The site on this MarR family winged helix-turn-helix transcriptional regulator from Hyphomicrobiales posed a mixed chemical problem: its helices, strands and loops placed nonpolar side chains beside charges of both signs. A 77-residue minibinder had to accommodate both. All structures and changes in binding described here were computed from modelled interfaces, and none was measured.

Target sequence: MTEWLRMKNYEFNDDLYEAPGHLIRRLQQAAVSIFMAETATAGLDLTPVQFGALSMTRHHAGIDQVTLAGLIAYDKATIGEVVSRLVEKGLLVRKVSQVDRRSRELYITDKGLHLLQEIAPSVQRVQDQLLAVLSEGERVQFLDLLKKVTESVNDKSRAPLRAFDKRG

Starting binder sequence: QKLSKKYKFDALVTILSYIKTMSKEKGYSNEEILEIVKEAFPSVDEKLIKSAFEYFKKNKDKFDNESIKEFAKEILK

The two are predicted to dock like this:
Amino acid sequence: MTEWLRMKNYEFNDDLYEAPGHLIRRLQQAAVSIFMAETATAGLDLTPVQFGALSMTRHHAGIDQVTLAGLIAYDKATIGEVVSRLVEKGLLVRKVSQVDRRSRELYITDKGLHLLQEIAPSVQRVQDQLLAVLSEGERVQFLDLLKKVTESVNDKSRAPLRAFDKRG
Amino acid sequence: QKLSKKYKFDALVTILSYIKTMSKEKGYSNEEILEIVKEAFPSVDEKLIKSAFEYFKKNKDKFDNESIKEFAKEILK
Repeated sequence: MTEWLRMKNYEFNDDLYEAPGHLIRRLQQAAVSIFMAETATAGLDLTPVQFGALSMTRHHAGIDQVTLAGLIAYDKATIGEVVSRLVEKGLLVRKVSQVDRRSRELYITDKGLHLLQEIAPSVQRVQDQLLAVLSEGERVQFLDLLKKVTESVNDKSRAPLRAFDKRG
Repeated sequence: QKLSKKYKFDALVTILSYIKTMSKEKGYSNEEILEIVKEAFPSVDEKLIKSAFEYFKKNKDKFDNESIKEFAKEILK
């Protein structure tokens, strides 16, 4: 073991291309691009955040917009625009809450449910393309490590993800 | 157009979830829930929606996320 291997470890702060934050940002940009290409090929006009909002609303009947923003880790202003577009497309119904009239409750429509079923193969192909270089075992390991890191720093996020308790 | 069995199952799971959440957690009346379900699922037969309400009524104490799928299967039998 030579001295120059030890000196390489001392330079880790200046190496942008080895920095996890930089790599994560590049990977996120690629994931969005692949998603948009796959949905365009399928003739579907849906962004990743619109898909996330639609999918999460399917699983959480009557969810309010603020809670939705937390569940998909996006800011309130972005979620407001996303929801308005989904309502315009007939994929969601938005209703004034009977409990808090400043709150809006969200419900997926049959058209929204059909779209989720229609886009499912495209979403699978996005995952396959993104991870194509990894073996099946490497994909499992990569996802486990990514979840571990993401969960450990969630409370430091500008828009933290809120986990749902499965107990009803 | 006639709904596939898969779509009917997925729609019914979603409708049962609406009934559970809106009734148990938000205190909405059956009439209020029906109005939203009919607006959200205009292509779903009203008889199917009524069956979902009857299953909820009969199984209120057991109505959780796991059993919703079982109830949807029973309704479509």

Each variant was made from, and compared with, the best design so far, termed the template.

The first variant combined L3E, Y7F and A40K. Binder L3 had no stable contact, Y7 lay against target D110, L113 and H114, and A40 shared a backbone hydrogen bond with target D110. Predicted association deteriorated sharply. No reliable binding mode emerged, leaving the cause unassigned.

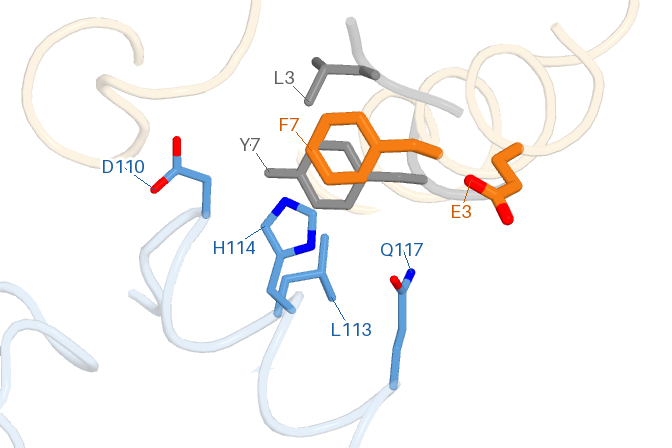
Y7F and L3E, overlaid on the template pose near target D110, L113 and H114, with old side chains gray, new ones orange and target residues blue. Dashes in these pictures mark polar contacts in a single prediction; some don't hold up in repeat predictions, and the text doesn't count them.

Y7K and P42N replaced the same tyrosine and a loop proline resting on target D110. The pair had essentially no predicted effect and was not retained. The lysine only grazed target H114, and the asparagine D110; why these sparser contacts cost so little was unclear.

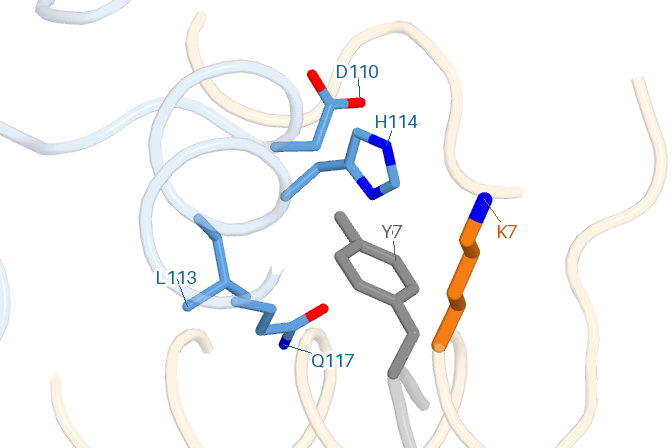
Y7K near target D110, L113, H114 and Q117.

Y18L replaced a first-helix tyrosine that contacted target A61 and Y107 and hydrogen-bonded to the I108 backbone. The variant was predicted to underperform the template. Leucine kept only the Y107 contact, and the binder shifted, losing its D10 hydrogen bond to target Q117. The altered seating may have explained the decline.

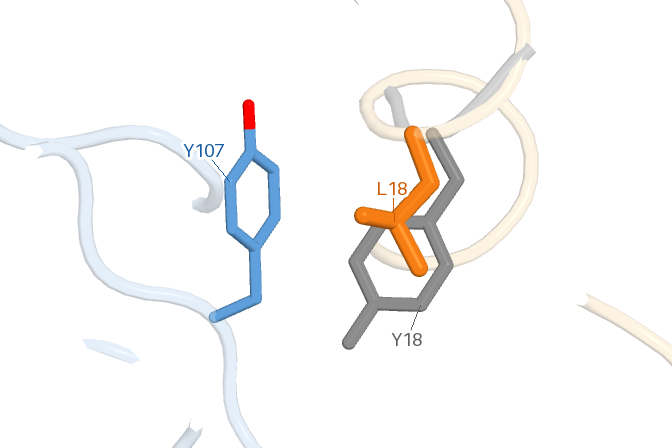
Y18L near target Y107, with the template overlaid on the variant pose.

T14I and Y18A changed that tyrosine together with a threonine that brushed target I108 and L113. Predicted affinity rose, and this variant became the template. Isoleucine packed against target R58, I108 and L113, alanine skimmed A61, and binder D10 gained a salt bridge to target R58. Fuller nonpolar packing at position 14 plausibly outweighed the lost ring, although neither substitution was tested alone.

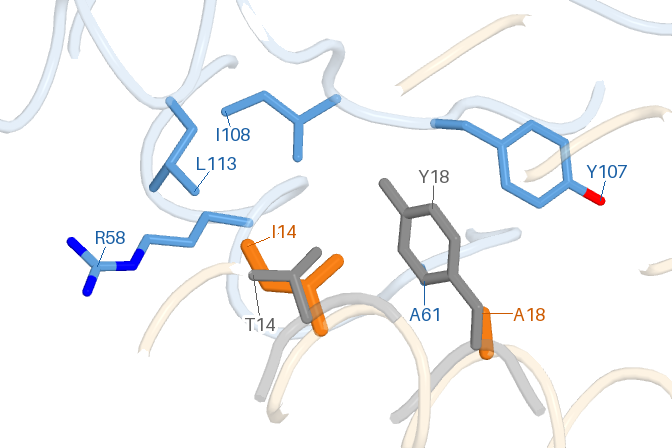
T14I and Y18A near target R58, A61, Y107, I108 and L113.

E25I and E32K replaced glutamates that, respectively, grazed target G168 and hydrogen-bonded to target Q98. Relative to the template, the predicted interaction was much weaker. The variant could not be placed reliably, so contacts offered no explanation.

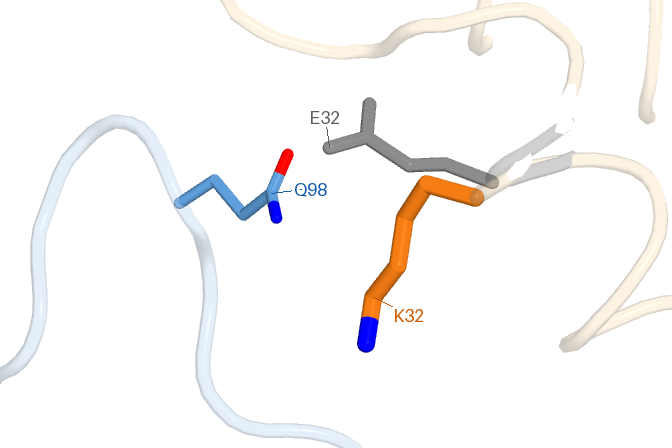
E32K near target Q98.

Y7K was next paired with K26H. Binder Y7 now hydrogen-bonded to target D110 while covering L113 and H114; binder K26 hydrogen-bonded to the target G62 backbone and formed a salt bridge with E105. For predicted binding, the pair was very harmful. The new lysine scarcely reached target H114 and Q117, while histidine hydrogen-bonded to E105 and Y107 but, being mostly neutral, formed no salt bridge. The bridge from binder D10 to target R58 also disappeared. Since Y7K had been tolerated in an earlier context, lost charge pairing was a plausible cause.

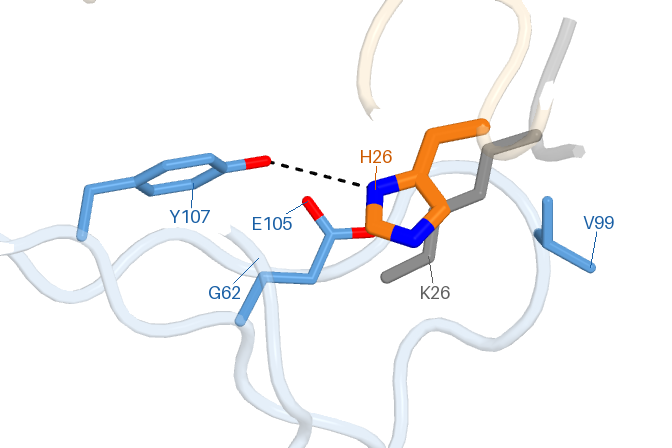
K26H near target G62, V99, E105 and Y107.

A18I, I36T and E39N were introduced together. Binder A18 had skimmed target A61, I36 had rested on target Y107, and E39 had contacted target V93 and paired with K95. Predicted association worsened greatly. The binder adopted a different pose, involving target Q29, V32, S33, M36 and A40. Weakened nonpolar and ionic contacts from its second helix may have released it from the original site.

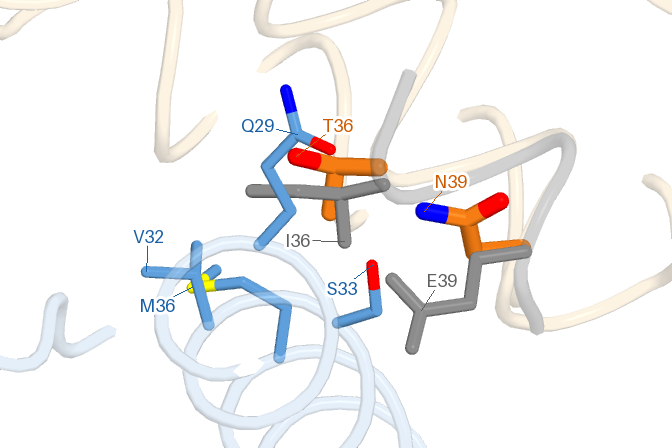
I36T and E39N near target Q29, V32, S33 and M36, with the template overlaid on the variant pose.

Y7F alone removed the hydroxyl from the ring that covered target L113 and H114 and hydrogen-bonded to D110. The substitution was predicted to be favorable and entered the template. Phenylalanine packed against all these residues without hydrogen bonding, suggesting that the hydroxyl had not repaid the cost of shedding water. The first variant's decline therefore probably involved L3E or A40K.

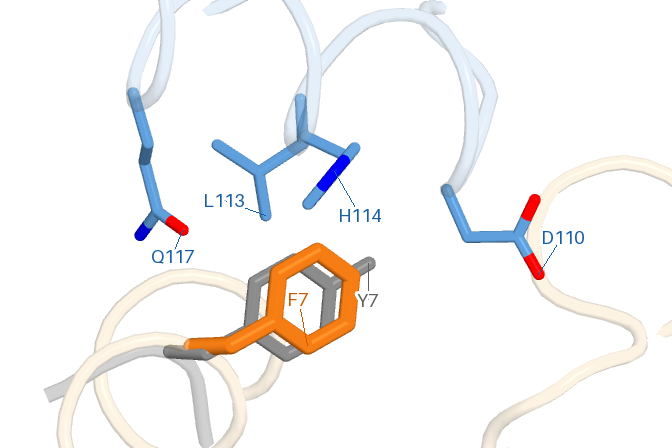
Y7F near target D110, L113, H114 and Q117.

F71H altered a fourth-helix residue with no persistent target contact. The variant was predicted to match the template, which was kept. Histidine likewise stayed clear of the target.

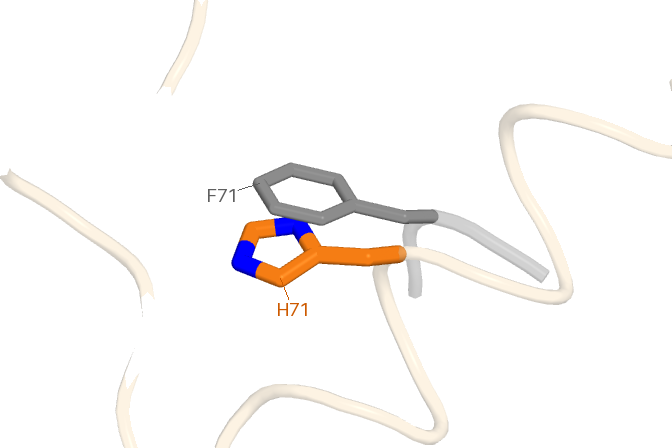
F71H, with no target residue close enough to be drawn.

F7Y, M22L and P42K changed residues lying against the target's D110/L113/H114 patch, Y107 and D110, respectively. Predicted affinity fell. Tyrosine regained its hydrogen bonds to D110, leucine still contacted Y107, and lysine bonded to D110 through its backbone. Reversing the beneficial Y7F probably contributed.

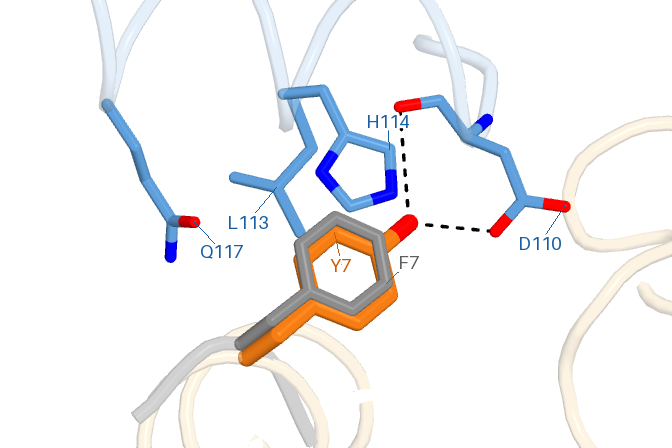
F7Y near target D110, L113, H114 and Q117.

Y28F and E39G replaced a loop tyrosine, which lay on target Q98 and hydrogen-bonded to its backbone and to E105, and the glutamate engaging target V93 and K95. The predicted interaction became much weaker. Phenylalanine kept the Q98 packing without the hydrogen bonds, and glycine made no lasting contact. Both polar losses may have mattered, and glycine could also have destabilized the second helix.

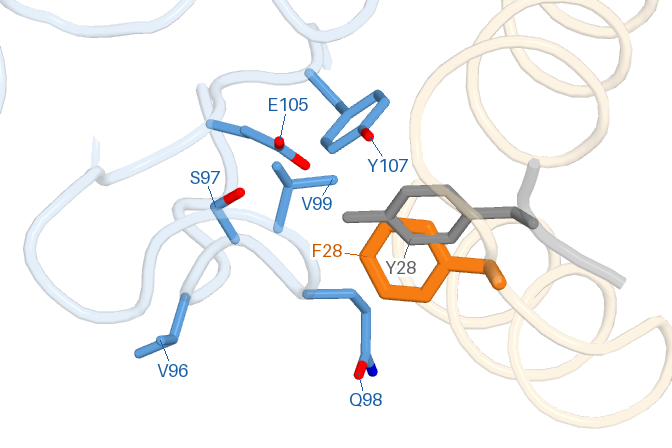
Y28F near target Q98, V99, E105 and Y107.

Y28M alone replaced that tyrosine, with its bonds to target Q98 and E105. The substitution was harmful to predicted binding. Methionine held no stable contact, suggesting that a flexible nonpolar chain could not stand in for a hydroxyl-bearing ring here.

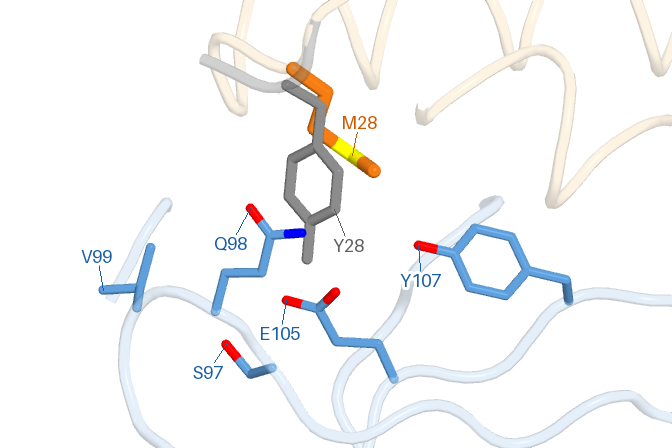
Y28M near target Q98, V99, E105 and Y107.

M22L alone changed a first-helix residue resting on target Y107. Predicted association held, and the template stayed unchanged. Leucine preserved the contact, so either nonpolar side chain apparently sufficed, pointing to F7Y or P42K in the earlier triple variant.

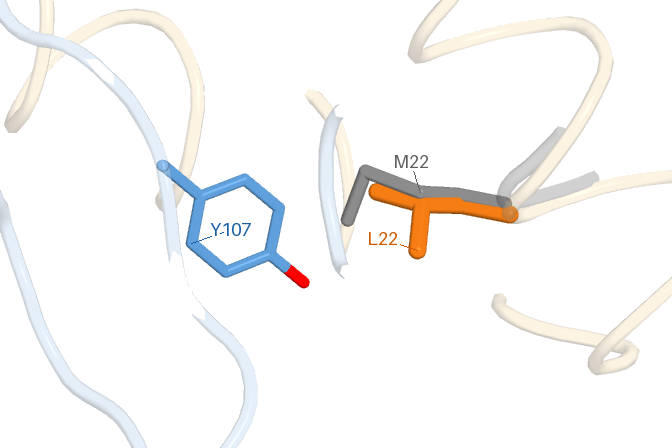
M22L near target Y107.

F7I and E39M replaced the ring on target D110, L113 and H114 and the glutamate engaging target V93 and K95. The pair was predicted to be strongly unfavorable. Isoleucine reached only target H114 and Q117, while methionine retained V93 but could not form the salt bridge. Either loss could have been responsible.

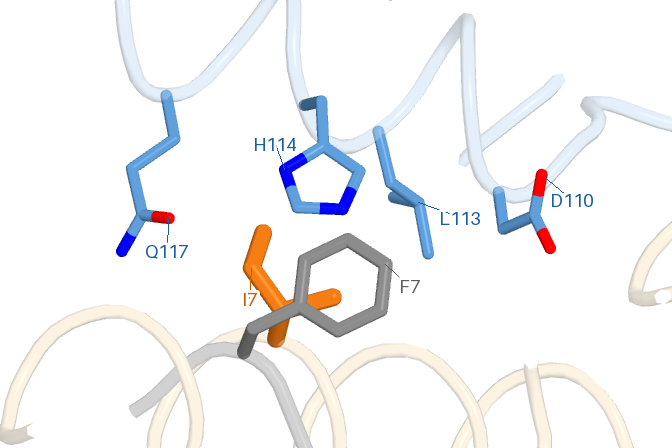
F7I near target D110, L113, H114 and Q117.

I36V shortened a second-helix residue lying on target Y107. The variant was predicted to perform like the template and was not adopted. Valine contacted target K95 and Y107, suggesting that a smaller branched nonpolar residue was adequate.

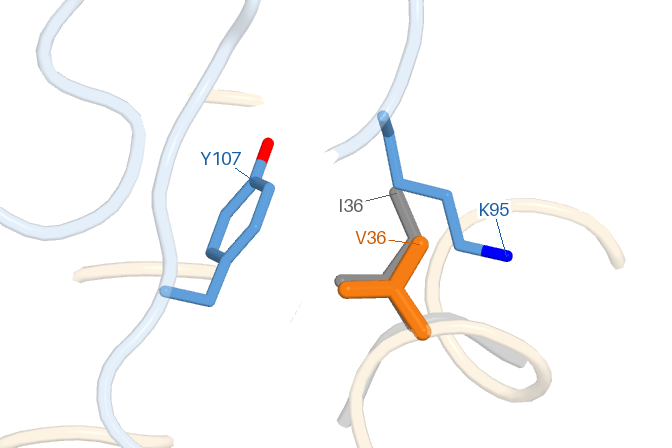
I36V near target K95 and Y107.

E32K was combined with I33T and F53Y. Binder E32 had hydrogen-bonded to target Q98, whereas I33 and F53 had no stable target contacts. Predicted affinity rose, and all three were retained. Lysine lay against Q98, and the other new residues remained outside the interface. The contacts did not explain the gain, but E32K, previously paired with E25I, was evidently tolerable in this context.

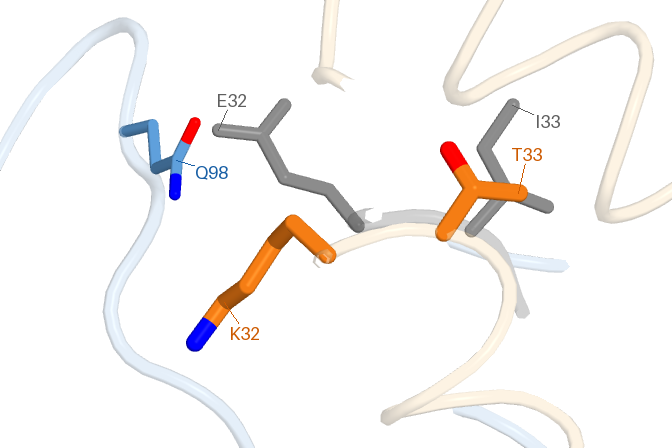
E32K and I33T, with target Q98.

This variant was the best overall. It carried Y7F, T14I, Y18A, E32K, I33T and F53Y, had a confidently modelled interface, and was predicted to bind far better than the starting design.

Final binder sequence: QKLSKKFKFDALVIILSAIKTMSKEKGYSNEKTLEIVKEAFPSVDEKLIKSAYEYFKKNKDKFDNESIKEFAKEILK

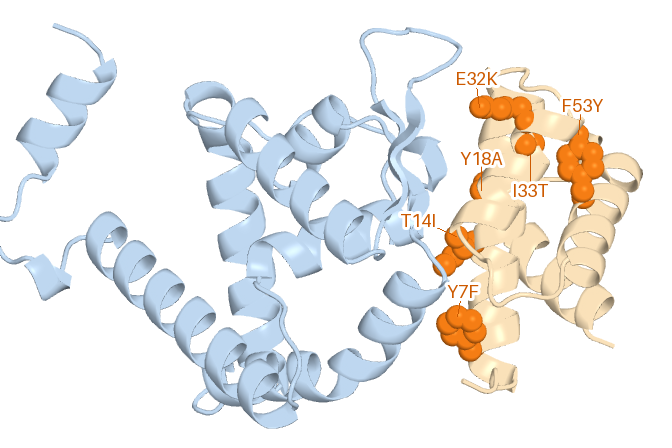
The final complex, with the target pale blue, the binder pale orange and side chains differing from the start as orange spheres.

The predictions favored nonpolar packing along the binder's first helix: phenylalanine at 7 over target L113 and H114, and isoleucine at 14 against target I108 and L113, accompanied by alanine at 18. Target Y107 accepted methionine or leucine at binder position 22, and isoleucine or valine at 36.

Around this packing, the favored designs kept complementary charges, with binder D10, K26 and E39 facing target R58, E105 and K95, respectively. They also kept binder Y28 hydrogen-bonded to target Q98 and E105, and the binder segment from A40 to S43 against target D110.

The predictions argued against restoring the hydroxyl at binder position 7, placing leucine at 18 in the starting context, or replacing Y28 with a nonpolar residue. Every variant that removed the charge at 26 or 39 also fared much worse, although each carried other substitutions.